# A helical minibinder on a serine/threonine protein kinase

The surface covered by this binder was mostly one long helical stretch of a non-specific serine/threonine protein kinase from Euteleostomi. Along it, a tryptophan and several aliphatic side chains lay among lysines and arginines, with a small patch from another helix adjoining one end. The binder was an 82-residue miniprotein with three helices and an N-terminal loop.

Target sequence: MRTTGMALFKQQNVEDFYDIGEELGSGQFAVVKRCVEKSTGTEYAAKFIKKRQSRSSRRGVRKEEIEREVRILQELQHPNVISLHDVYESRTDVVLILELVSGGELFDFLAQKETLSEEEATQFIKQVLDGVQYLHSKRIAHFDLKPENIMLLDRNIPLPRIKLIDFGLAHKIEAGTEFKNIFGTPEFVAPEIVNYEPLGLEADMWSIGVITYILLSGASPFLGDSKQETLGNISGVSYQFDEEFFNNTSELAKSFIRQLLEKDTRKRMTIHDALNHPWIKPVNPRQAMVKRLSVVNLENFKRQYARRRWKFSIRIVSLCNHFTRIMKKNQKMRLEDGRDCESDQEEEVVKRRPRSRKRSSTS

Starting binder sequence: SPHYLTGAELKEMLLREVRYMRAIGVSDDDIMEIAREMRAELLQIIDDEMAEADEEIRAEAQQLRDFAIEVFDAIEDFIRNN

All structures and outcomes here were computed, and none was checked by experiment. Each mutant was built on the running best and compared with it.

## The flanks of the target's tryptophan

E37I, in binder helix 2, was inferior to the starting design by the score. The glutamate had formed a salt bridge with target R307, which isoleucine could not make. Losing that charge pair was a plausible cause, but the mutant could not be placed reliably on the target, so its contacts were unknown. E37 stayed.

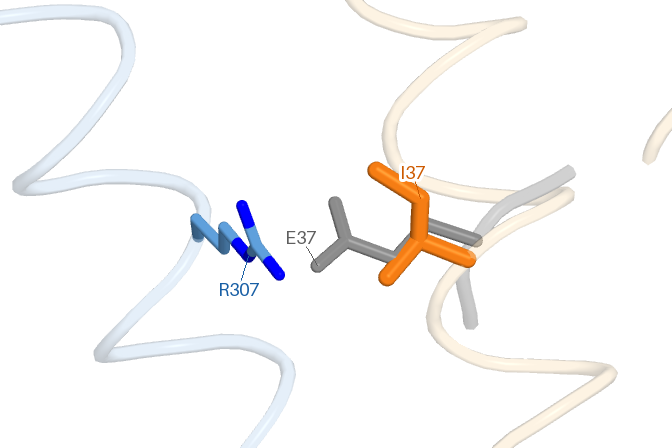
Binder edit E37I beside target R307, with the old side chain in gray, the new one in orange and the target residue in blue. The close-ups each come from a single predicted structure, whose polar contacts are dashed; the text follows the consensus of the predictions, so the two can differ.

I75F, in helix 3, was predicted to bind more weakly. The isoleucine had only grazed target W310, and this mutant also lacked a trustworthy bound model. A bulky ring may have disturbed the binder's own packing, though no contacts were available to test that idea. The starting design remained the running best.

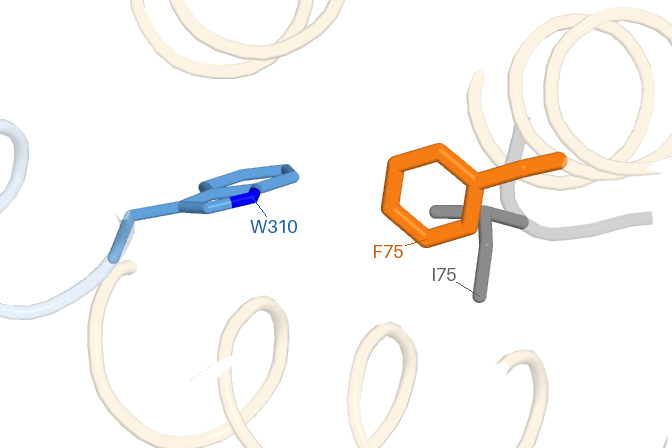
Binder edit I75F, shown with target W310.

## Around the target's V317 and N321

With L42Y, in helix 2, the modelled interface improved greatly. Leucine had rested against target I314, whereas tyrosine reached both I314 and V317. The binder's N-terminal loop also gained contacts with target N321, through packing by Y4 and a backbone hydrogen bond from L5. The larger ring probably covered the hydrophobic surface more fully and helped seat the loop. L42Y was carried forward.

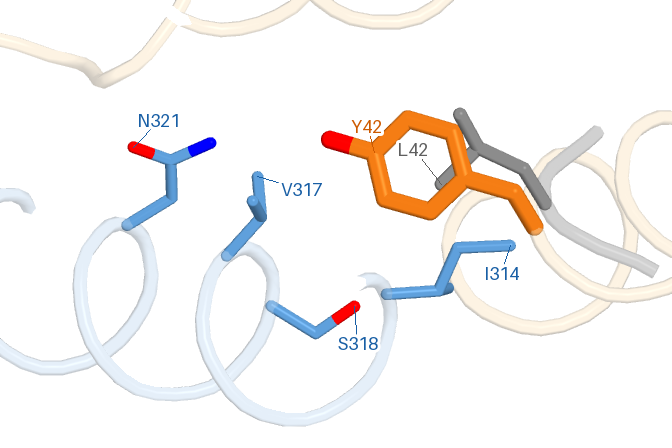
Binder edit L42Y among target I314, V317, S318 and N321.

Y4L+A35M was far inferior by the score. In the loop, binder Y4 had lain across target N321, T324, R325 and K328. Leucine kept only T324, and binder P2 lost its hold on target T324 and M327. In helix 2, position 35 met target W310 as either alanine or methionine. The lost contacts pointed to a loosened loop, although crowding by the methionine could not be excluded. Neither edit was kept.

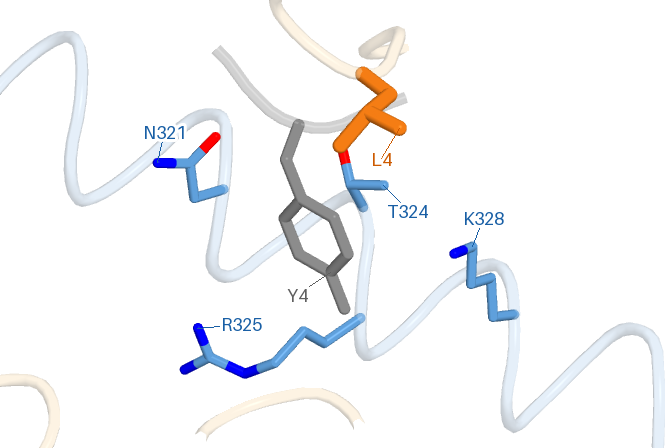
Binder edit Y4L with target N321, T324, R325 and K328.

The loop mutant L5I was predicted to bind more tightly. Both isomers sat against target V317 and C320 and made a backbone hydrogen bond to N321. Elsewhere, binder M13 lost contact with target S313, and binder E41 lost a salt bridge to target K311. The contacts therefore did not explain the gain, though a beta-branched residue may have steadied the loop. This mutant became the running best.

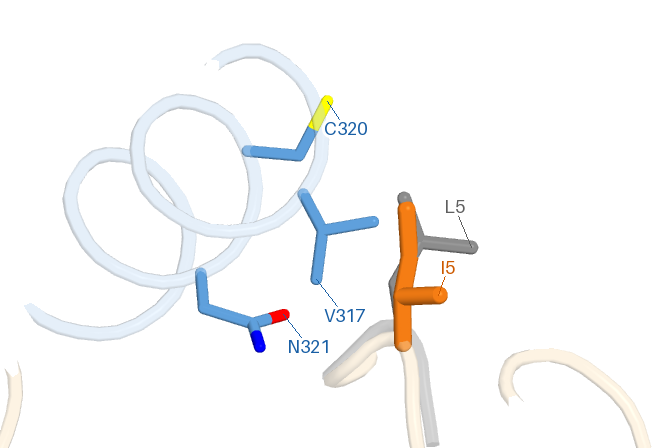
Binder edit L5I next to target V317, C320 and N321.

## Helix 1 and the N-terminal loop

The modelled interface improved with M13I+M21S, both in helix 1. M13 had leaned on target V317, while isoleucine only brushed S313 and V317. At binder position 21, packing against target A306 and W310 gave way to a hydrogen bond with W310, whose indole NH can donate to a serine oxygen. Binder V26 and I34 gained contacts with target R303 and A306, respectively, and the salt bridge from binder E41 to target K311 returned. A smaller residue at 21 may have let the helices settle closer, but neither edit was tested alone. Both were carried forward.

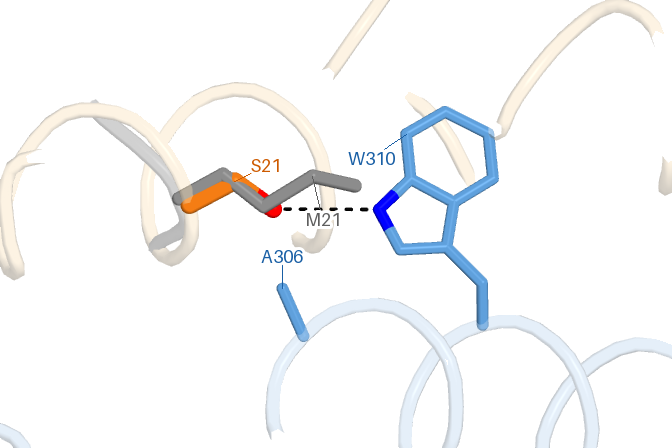
Binder edit M21S with target A306 and W310.

Y4F+I24Q was predicted to bind far more weakly. Phenylalanine retained the tyrosine's packing partners in the target, N321, T324, R325 and K328. Near the end of helix 1, I24 had nestled against target A111 and K302, with a backbone hydrogen bond to K302. Glutamine merely skimmed those residues and nearby D108 and Q112, and binder I45 also parted from target S318. Replacing a hydrophobic anchor with a polar amide seemed the likelier cause, yet the missing tyrosine hydroxyl might have mattered too. The pair was dropped.

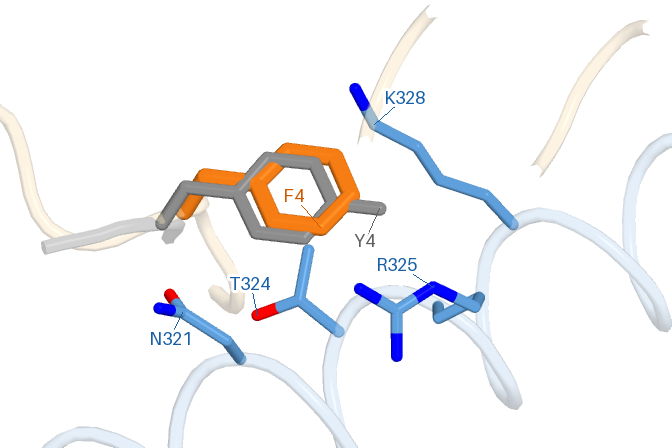
Binder edit Y4F beside target N321, T324, R325 and K328.

P2G left the modelled interface about as good as before. Proline, near the tip of the loop, had covered target F323, T324 and M327, while glycine made only glancing contact with T324. That outlying packing apparently contributed little. The running best kept its proline.

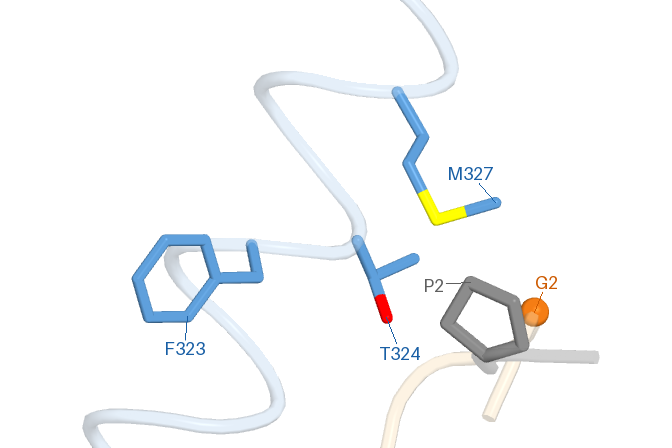
Binder edit P2G with target F323, T324 and M327.

With Y20I+E41W, the modelled interface deteriorated sharply. Y20, in helix 1, had linked two parts of the target by hydrogen bonding to D108 while lying against Y305 and R309. Isoleucine, with neither ring nor hydroxyl, retained only R309. In helix 2, E41W traded the salt bridge with target K311 for packing against K311 and I314, and binder I45 lost target S318. Either edit could have done the damage, and both were discarded.

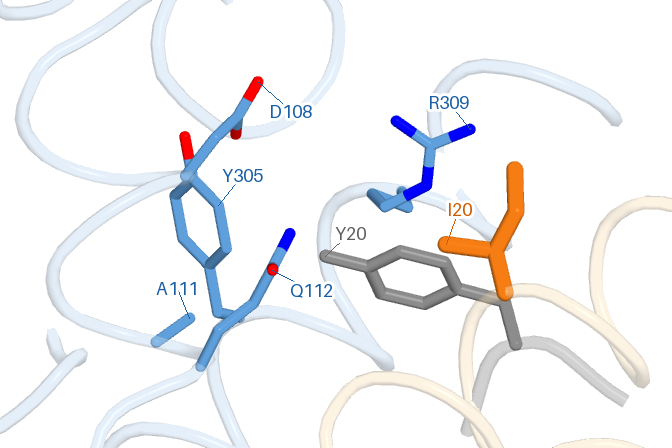
Binder edit Y20I among target D108, A111, Q112, Y305 and R309.

P2R was roughly level with the running best by the score. Of the proline's target partners, arginine kept only M327, while binder E49 gained packing against target R325. Together with the glycine mutant, this suggested that the loop tip tolerated very different side chains. The edit was not adopted.

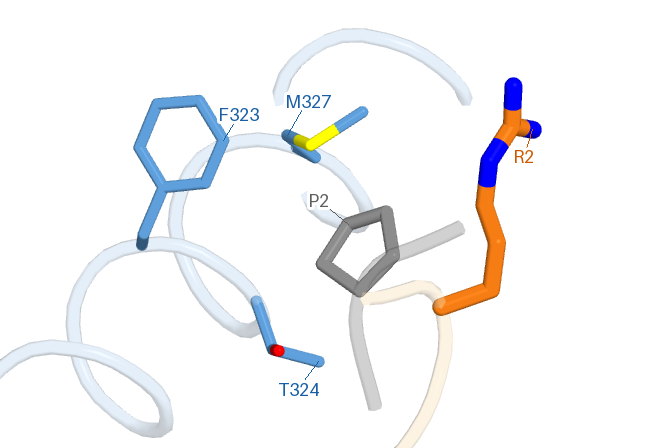
Binder edit P2R near target F323, T324 and M327.

E17Q, in helix 1, made no appreciable difference to predicted binding. Glutamate had formed a salt bridge with target R309 and a hydrogen bond with S313. Glutamine hydrogen bonded to both and preserved the packing against R309 and W310. A neutral side chain of similar shape thus seemed able to stand in for the charge. E17 was retained.

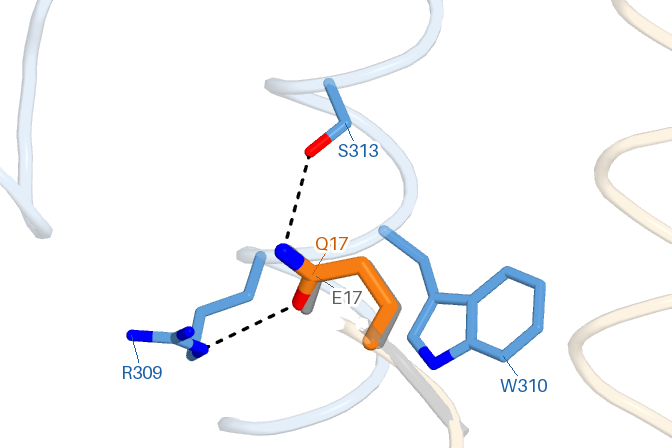
Binder edit E17Q with target R309, W310 and S313.

## The binder helices around target W310

By the score, I34L in helix 2 was neither superior nor inferior. Both side chains fitted against target A306, R307 and W310, which suggested that hydrophobic bulk mattered more here than the position of the branch. The running best was unchanged.

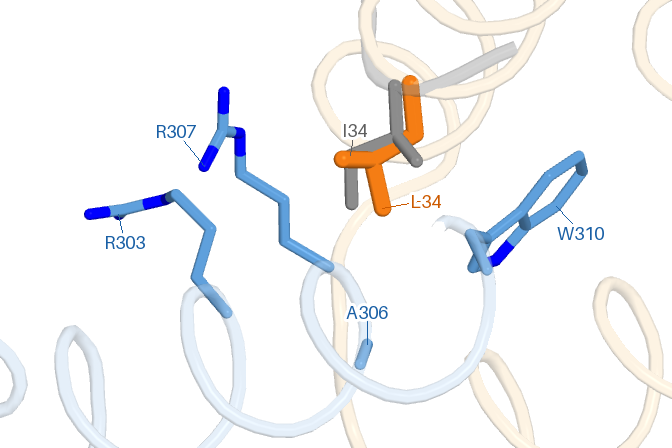
Binder edit I34L among target R303, A306, R307 and W310.

E33D, also in helix 2, was predicted to bind about as tightly as the running best. Glutamate had just reached target R307, and the shorter aspartate made no lasting contact. Binder D30 came close to the similarly charged target E299, with no evident net cost. Position 33 appeared peripheral, and the edit was set aside.

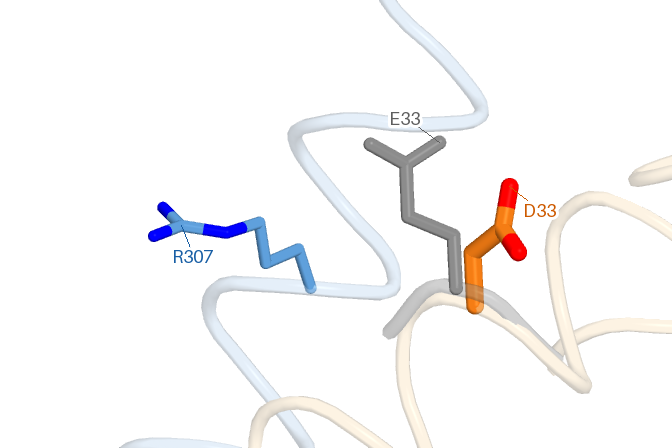
Binder edit E33D, shown with target R307.

The modelled interface held steady with I5M+L14V. In the loop, methionine kept the packing against target V317 and C320 and the backbone hydrogen bond to N321, though it no longer packed against N321. In helix 1, valine still met target W310, as leucine had. Binder E41 lost its salt bridge to target K311. Both hydrophobic swaps may have been tolerated, or their effects may have cancelled. Neither was carried forward.

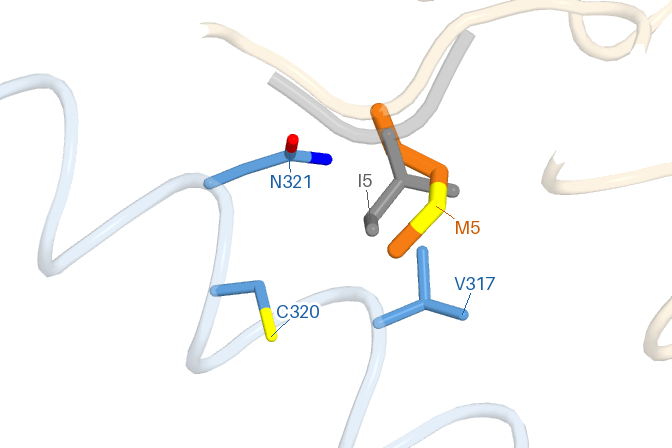
Binder edit I5M beside target V317, C320 and N321.

I31L, in helix 2, came out about even by the score. Leucine turned a marginal contact with target W310 into real packing, but binder V26 lost its contact with target R303. The gain and loss may have offset each other, and I31 stayed.

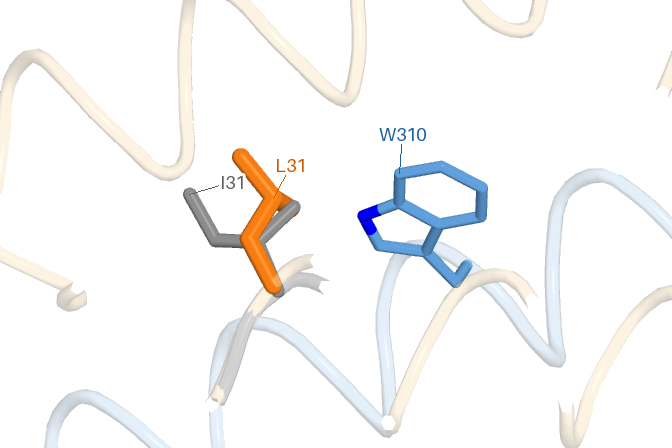
Binder edit I31L next to target W310.

S21F, in helix 1, was predicted to bind more weakly. Phenylalanine replaced the hydrogen bond to target W310 with packing against A306 and W310, much like the original methionine. Binder E17 lost its packing against target R309 and its hydrogen bond to S313, and binder I24 shifted its packing from target K302 to Q112. New contacts from binder P2 to target K328 and binder E41 to target K311 did not compensate. The ring probably displaced its neighbours, consistent with a preference for a small polar residue here. S21 was kept.

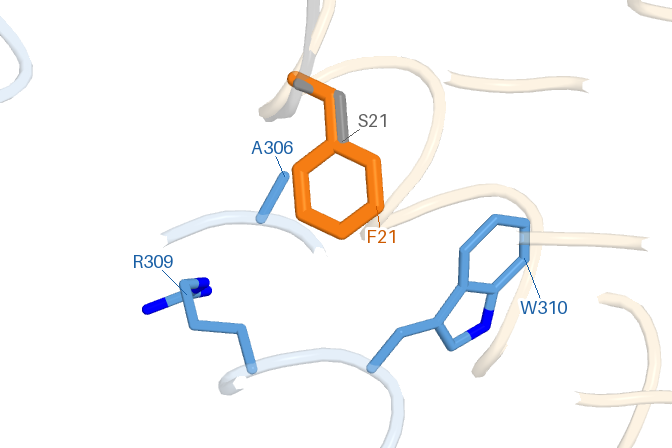
Binder edit S21F with target A306, R309 and W310.

## The interface as a whole

The overall best design carried L5I+M13I+M21S+L42Y. It was far superior to the start by the score, and its interface was modelled with confidence. In that model, binder Y42 also touched target S318 and hydrogen bonded to N321.

Final binder sequence: SPHYITGAELKEILLREVRYSRAIGVSDDDIMEIAREMRAEYLQIIDDEMAEADEEIRAEAQQLRDFAIEVFDAIEDFIRNN

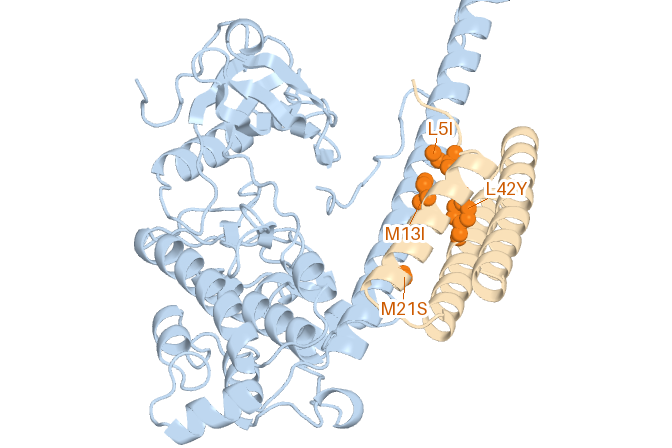
The final complex, with the target in pale blue, the binder in pale orange and the side chains that differ from the start as orange spheres.

The predictions favored a binder that followed the target helix with three tyrosines: Y4 across target N321, T324, R325 and K328, Y42 over I314 and V317, and Y20 between D108 and R309. They also favored isoleucine over leucine at binder position 5, and a hydrophobic residue at 24 against target A111 and K302. The evidence for positions 4, 20 and 24 came only from paired edits.

Around target W310, the preferred arrangement was aliphatic packing from binder positions 14, 18, 34, 35 and 38, with a small hydrogen-bonding side chain at 21. Along the basic flank, glutamate was favored over isoleucine at binder position 37, while either glutamate or glutamine served at 17. Positions 2, 31 and 33 tolerated the swaps tried. The changes to avoid, by these predictions, were phenylalanine at 21 or 75, a hydrophobic replacement for E37, and probably any trimming of Y4 or Y20 or a polar residue at 24.